Researcher: The target is a DUF4783 domain-containing protein from Hymenobacter, with this sequence: MPYLPPRSATTYLGPGVGIMMLLAFAFSFQPAPKPTQAQVARRFLSEVLRADYPAAYQRLAPEGRTTLQPAAFEVAAQPLRHLGQQRGQSVELYKLGTWLAEGGGHEPWFYRFSFASDSARRPPPVLLEVTFRDTTTRQVLGFGIRNR

The starting nanobody, numbered sequentially along the chain, is: QVQLQESGGGLVQAGGSLRLSCAASGRTFGIYATGWYRQAPGKEREFVATIYWFGVTDYADSVKGRFTISRDNAKNTVYLQMNSLKPEDTAVYYCAANWSDVDSDYEFDEVAKTYWGQGTQVTVSS

In silico complex, binder last:
Amino acid sequence: MPYLPPRSATTYLGPGVGIMMLLAFAFSFQPAPKPTQAQVARRFLSEVLRADYPAAYQRLAPEGRTTLQPAAFEVAAQPLRHLGQQRGQSVELYKLGTWLAEGGGHEPWFYRFSFASDSARRPPPVLLEVTFRDTTTRQVLGFGIRNR
Amino acid sequence: QVQLQESGGGLVQAGGSLRLSCAASGRTFGIYATGWYRQAPGKEREFVATIYWFGVTDYADSVKGRFTISRDNAKNTVYLQMNSLKPEDTAVYYCAANWSDVDSDYEFDEVAKTYWGQGTQVTVSS
Repeated sequence: MPYLPPRSATTYLGPGVGIMMLLAFAFSFQPAPKPTQAQVARRFLSEVLRADYPAAYQRLAPEGRTTLQPAAFEVAAQPLRHLGQQRGQSVELYKLGTWLAEGGGHEPWFYRFSFASDSARRPPPVLLEVTFRDTTTRQVLGFGIRNR
Repeated sequence: QVQLQESGGGLVQAGGSLRLSCAASGRTFGIYATGWYRQAPGKEREFVATIYWFGVTDYADSVKGRFTISRDNAKNTVYLQMNSLKPEDTAVYYCAANWSDVDSDYEFDEVAKTYWGQGTQVTVSS
């Protein structure tokens, strides 16, 4: 039977309480894991789909920001926003990969999401893509709708 | 599946400008990126510039600030504006389109097929 005794307003390092306090303290100071590219892509799409354009914009790589200033970014994001209004805002990772290009250079990594509302349709009729310059960055290089 | 037609090469004096065009036809929807490469005599082909389907551009360090890649989607044409040309820019310039089948079910192994133009000569005299 688990029992947590009442604690006073004073924090101290007693034998039993100190051990629990030290363990909780040590665990709380561990650095949070960095998000994966798939998690960043999902967060970016969620922000776009709910019209949180300032948050989404902050995720862009410098090349993306050079291409799209904030007002232009909002215009470029509208097609995705409109699809979310029709299909819901929940998305699921469907595909990921890279474009294997002859001649070397960068090999961008893409993440493609389907709408949860389309989960019974295979292949999904609409895919949203988020692309990164390589495997190491967490900044979004580009995004858009990859129609069939 | 995709055909590329280059144009705009020629002879120009140092400091001058040229604009290259690359018109794409065929199954152009599958083009992921279009770029320019160049090959001078006795040298390996080198990357110059690319533009992705979502509009982001990338350049080799040797041409940054002098060359600009752009796209006209209505004409399926990519341009390379070359300013402040130097004799070192003399080469055959090739347009290349990276293409993939958007309908493919292969998750990681989407085959990128590269289509090449025949090249256009750019000669920069001093």

Modeller: Every structure and binding effect discussed here is computed, and none is measured.

Researcher: Can you tell me whether Y52F in the binder damages its interface with the target?

Modeller: No, predicted binding stays about the same. In CDR2, binder Y52 rests against target P108. Phenylalanine keeps that contact and also reaches target L141, suggesting that the ring matters more than the hydroxyl. The starting design remains the baseline, the best so far, against which each mutation is judged.

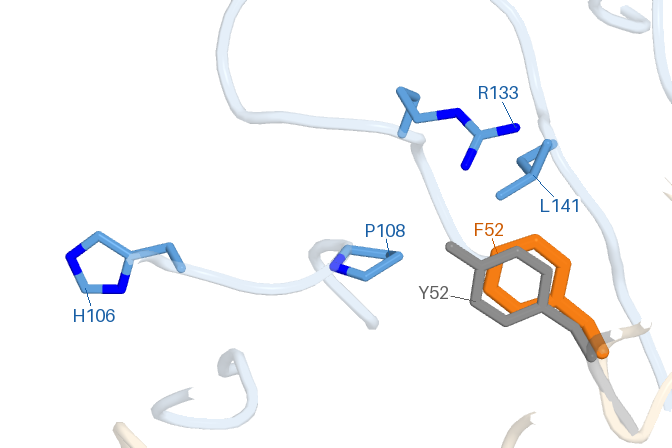
Binder mutation Y52F, with the old side chain gray, the new one orange, and target H106, P108, R133 and L141 blue. The close-ups each come from a single predicted structure, whose polar contacts are dashed; only those that persist from model to model count as bonds in the text.

Researcher: Does F54S weaken or strengthen binding to the target?

Modeller: It weakens predicted binding sharply. Binder F54, also in CDR2, lies against target T131, L141 and G142. With serine, the binder has no reliable modelled position. I infer that a small polar group cannot cover the surface the ring covers.

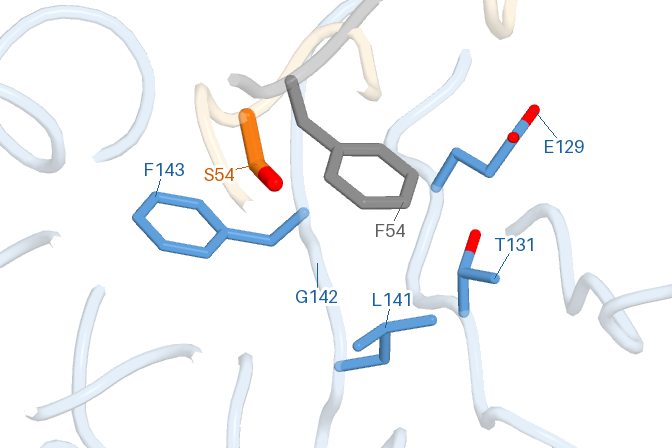
Binder mutation F54S, with target E129, T131, L141, G142 and F143.

Researcher: Might the F54Y design be expected to bind more poorly?

Modeller: Yes, far poorer binding is expected. Tyrosine retains the ring that meets target T131, L141 and G142, yet no dependable complex emerges. The added hydroxyl may lack room or a hydrogen-bond partner, since burying a polar group without one is costly. F54 stays.

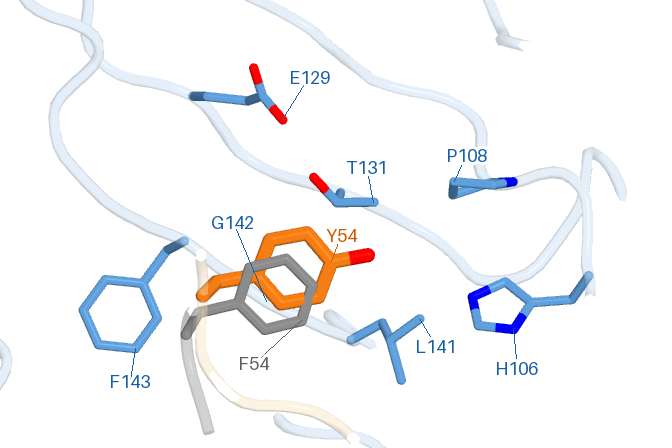
Binder mutation F54Y, with target residues including P108, T131, L141 and G142.

Researcher: Would V56N damage the interface?

Modeller: Yes, predicted binding suffers badly. Binder V56 in CDR2 touches target E63 and L141, whereas the asparagine design cannot be placed with confidence. Valine against leucine is a natural nonpolar pairing, and a polar amide is probably a poor substitute.

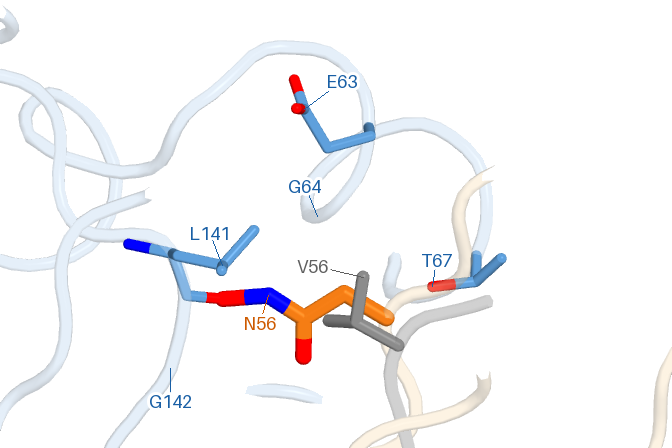
Binder mutation V56N, with target E63, G64, T67, L141 and G142.

Researcher: Is binding weaker or stronger with W53D?

Modeller: Much weaker, by prediction. Binder W53 in CDR2 spreads over target E129, G144, I145 and R146 and hydrogen-bonds to E129. The aspartate design gives no trustworthy arrangement. It gives up both the broad ring and the hydrogen-bond donor, and its negative charge may repel target E129.

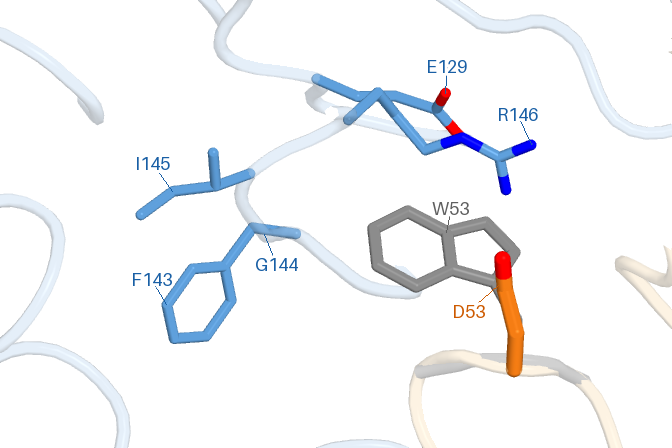
Binder mutation W53D laid onto the earlier design's pose, with target E129, F143, G144, I145 and R146.

Researcher: Should we expect Y52H to bind more poorly?

Modeller: Yes, much poorer binding is expected. Binder Y52 leans on target P108, and with histidine the binding geometry becomes uncertain. Since phenylalanine is tolerated, aromaticity alone seems insufficient: the position probably needs a larger, less polar ring than histidine offers.

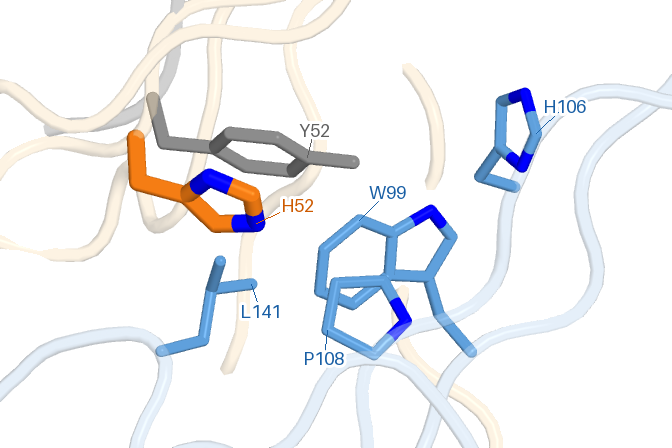
Binder mutation Y52H, with target W99, H106, P108 and L141.

Researcher: Can you say whether W53A harms the interface?

Modeller: Yes, computed binding falls steeply, and the binder finds no convincing placement. A methyl group cannot reproduce tryptophan's hydrogen bond to target E129 or its coverage of target G144, I145 and R146. Alanine adds no charge, so losing the ring appears damaging in itself.

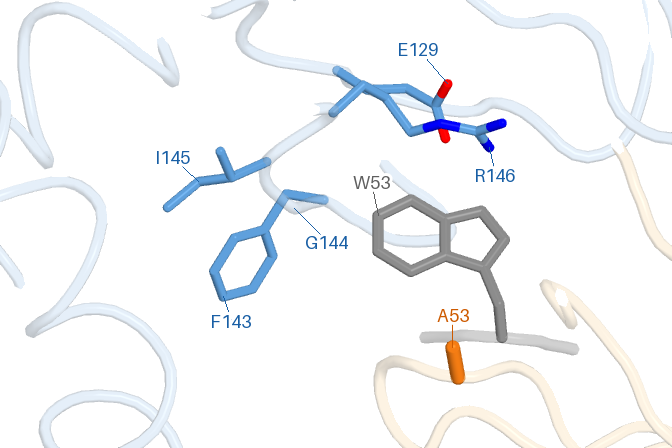
Binder mutation W53A, with target E129, F143, G144, I145 and R146.

Researcher: Does V56S strengthen binding or weaken it?

Modeller: It weakens predicted binding, though less than V56N. Serine still touches target L141 and adds a hydrogen bond to its backbone, but loses valine's contact with target E63. Elsewhere, binder F108 loses contact with target G97 and W109. The new bond apparently fails to repay the lost packing, so V56 stays.

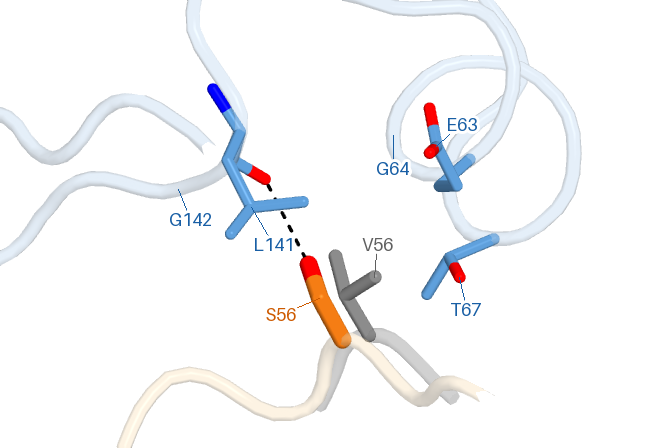
Binder mutation V56S, with target E63, G64, T67, L141 and G142.

Researcher: Might Y106G be expected to bind the target more poorly?

Modeller: No, it is predicted to bind better. Binder position 106 in CDR3 only grazes target K95, as either tyrosine or glycine, so the contacts do not explain the gain. Glycine might let the loop adopt a more suitable shape, but that is conjecture. Y106G enters the baseline.

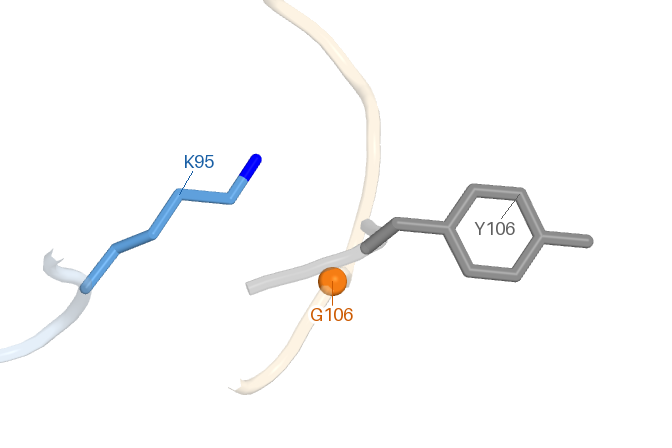
Binder mutation Y106G, with target K95.

Researcher: Would adding S100R damage the interface?

Modeller: Yes, modelled binding suffers. Binder S100 in CDR3 sits against target W99. Arginine keeps that contact and extends to target F110, while the binder shifts position. Accommodating the long, charged side chain may cost more than the added contact returns. The baseline keeps serine.

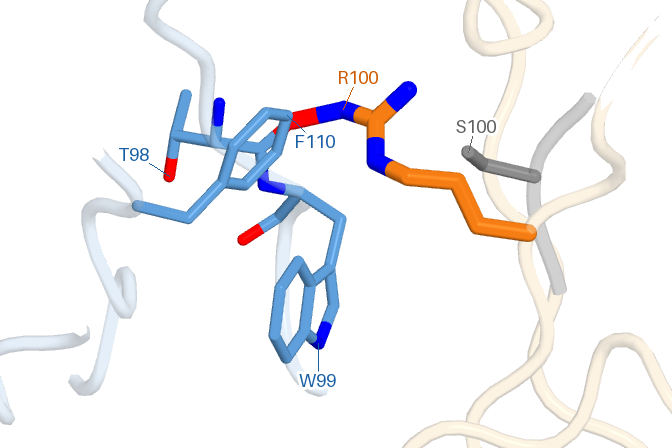
Binder mutation S100R, with target T98, W99 and F110.

Researcher: Does T57Y weaken or strengthen binding?

Modeller: It is predicted to weaken it. Binder T57 in CDR2 only brushes target E63 and T67, and tyrosine is similarly marginal against target T66 and T67. Binder S104 even gains a hydrogen bond to target K95, so the contacts leave the decline unexplained. T57 stays.

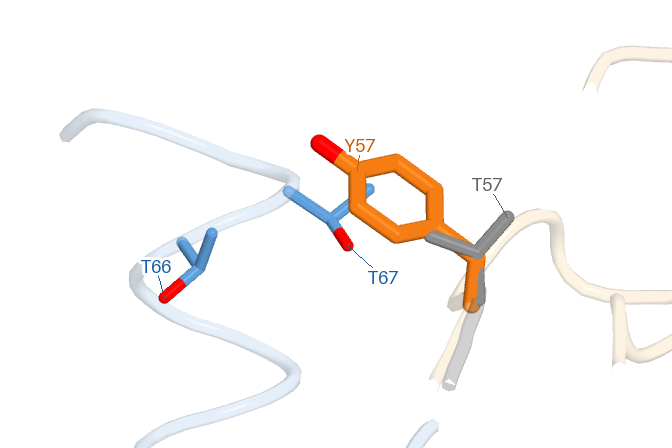
Binder mutation T57Y, with target T66 and T67.

Researcher: Would you expect poorer binding from W53M?

Modeller: Yes, far poorer binding is predicted. Methionine lies against target G142 and F143, without tryptophan's contacts or its hydrogen bond to target E129. The binder moves: its F29 gains target I145, its F54 trades target T131 for target F44 and L60, and its T114 leaves target E102. Binder D58 also moves away from the like-charged target E63, but that does not rescue the design. Hydrophobicity alone seems unable to replace tryptophan's shape and hydrogen bond.

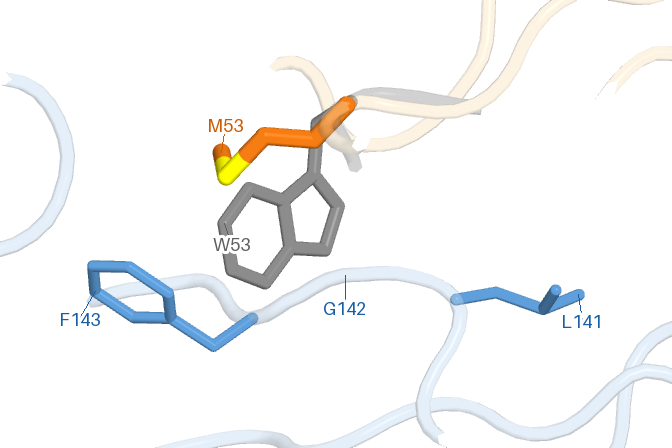
Binder mutation W53M, with the old binder laid onto the new pose beside target L141, G142 and F143.

Researcher: Can you tell me whether W53R damages the interface?

Modeller: Yes, predicted binding suffers severely. Arginine could in principle pair with target E129, tryptophan's hydrogen-bond partner, but no credible complex results. The same patch includes the positively charged target R146, and a flexible cation probably fits it less well than a rigid, neutral ring.

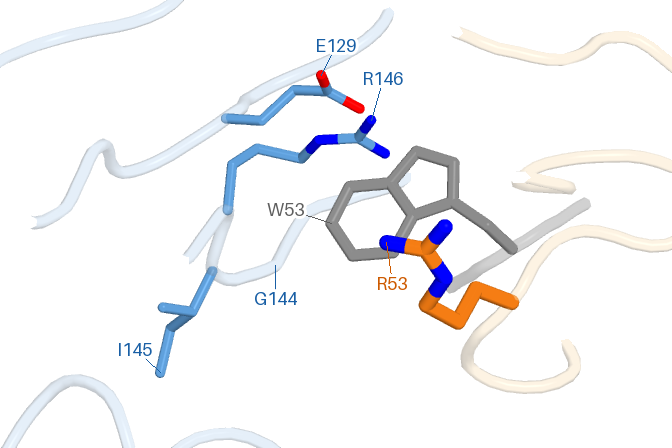
Binder mutation W53R, with target E129, G144, I145 and R146.

Researcher: Does F54R make binding weaker or stronger?

Modeller: Far weaker in the predictions. Phenylalanine's fit against target T131, L141 and G142 gives way to an undefined binding arrangement. Taken with serine and tyrosine, arginine suggests that this spot rejects polar groups across a range of side-chain sizes.

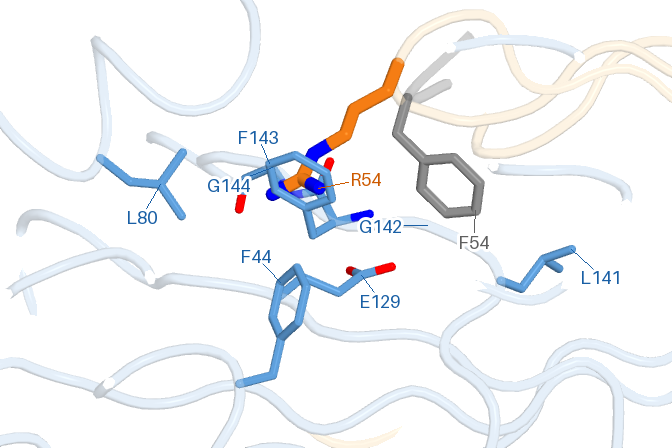
Binder mutation F54R laid onto the earlier design's pose, with target residues including F44, L80, L141 and G142.

Researcher: Might W53D bind more poorly than the baseline now that Y106G is present?

Modeller: Yes, much poorer binding is again expected. Tryptophan covers target E129, G144, I145 and R146, while aspartate again leaves the binder's placement uncertain. The CDR3 mutation evidently does not compensate, and W53 stays.

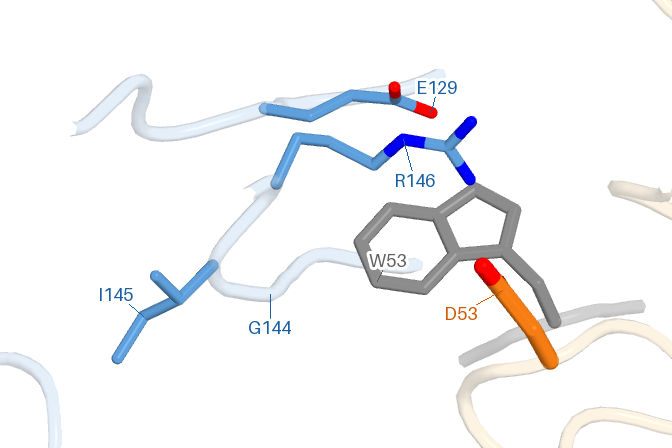
Binder mutation W53D laid onto the earlier design's pose, with target E129, G144, I145 and R146.

Researcher: Would Y32N harm the interface?

Modeller: No, it is predicted to benefit binding. Binder Y32 in CDR1 rests on target W99. Asparagine preserves that contact and adds a hydrogen bond to target R146. The binder shifts, bringing its Y52 and W53 against target W99 and its D105 against target P123. The smaller side chain may both supply a polar partner and let neighbouring rings close in. The baseline becomes Y32N+Y106G.

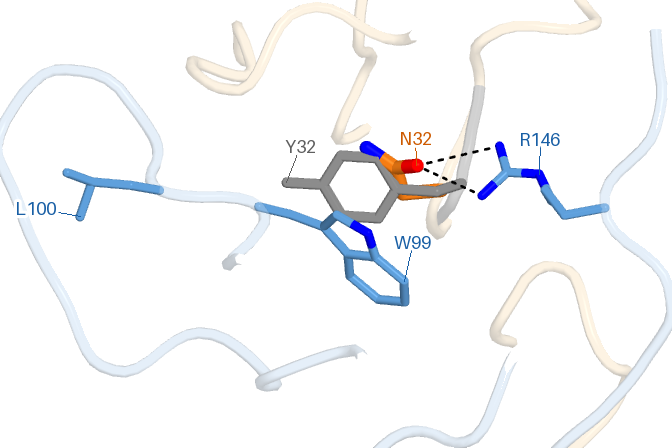
Binder mutation Y32N, with target W99, L100 and R146.

Researcher: Does D109F weaken or strengthen binding to the target?

Modeller: It strengthens predicted binding. Binder D109 in CDR3 has no consistent target contact, whereas phenylalanine settles against target L96, G97 and W109. That largely nonpolar patch plausibly suits a ring better than a carboxylate.

The binder also repositions. Its G30 gains a backbone hydrogen bond to target R146, its N32 hydrogen-bonds to target R112, and its A33 meets target W99. Binder W53 loses target W99 and binder V56 loses target G64, while binder D58 moves away from the like charge of target E63. The benefit may therefore extend beyond the ring's own contacts. D109F joins the baseline.

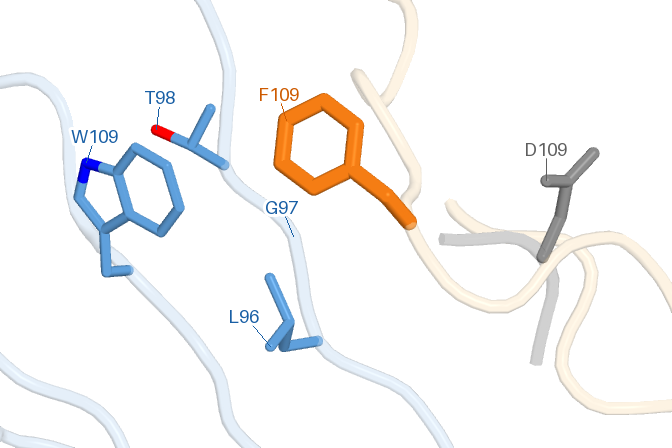
Binder mutation D109F, with the old binder laid onto the new pose beside target L96, G97, T98 and W109.

Researcher: Which design is best overall?

Modeller: Y32N+Y106G+D109F, which is predicted to bind far better than the start and has a confidently modelled interface. Its sequence is: QVQLQESGGGLVQAGGSLRLSCAASGRTFGINATGWYRQAPGKEREFVATIYWFGVTDYADSVKGRFTISRDNAKNTVYLQMNSLKPEDTAVYYCAANWSDVDSDGEFFEVAKTYWGQGTQVTVSS

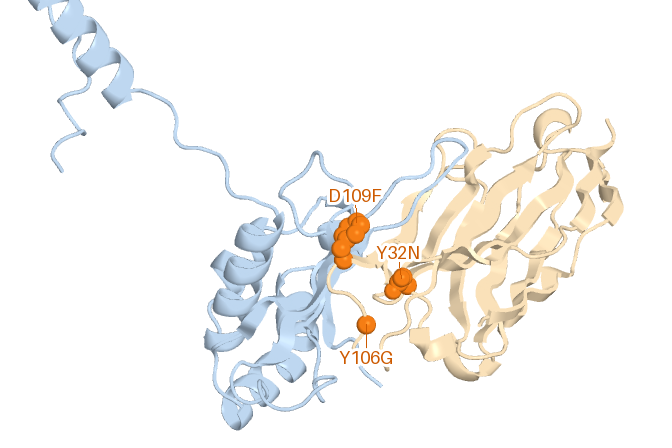
The whole final complex, with the target pale blue, the binder pale orange and side chains that differ from the start as orange spheres.

Researcher: What does this target want from a binder?

Modeller: The predictions favor an aromatic, largely nonpolar CDR2. That means tryptophan at binder position 53, hydrogen-bonded to target E129 and lying along target F143 through R146, and phenylalanine at 54 against target T131, L141 and G142. Binder position 52 accepts tyrosine or phenylalanine beside target P108, and binder position 56 prefers valine against target L141.

Around that core, they favor a compact hydrogen-bonding asparagine at binder position 32, touching target W99 and engaging target R112 and R146. In CDR3, they favor glycine at 106 and a nonpolar ring at 109. The final model also has backbone hydrogen bonds from binder F108, E110 and A112 to the target strand bearing L96 and T98. Salt bridges join binder D58, R45 and E110 to target R133, E102 and R112, respectively, though no mutation here tests those interactions directly.

The predictions argue against replacing binder W53, adding polar groups at binder positions 54 or 56, or putting histidine at 52, tyrosine at 57 or arginine at 100. An added contact or hydrogen bond is not enough on its own, so each mutation should be weighed by what happens across the whole modelled interface.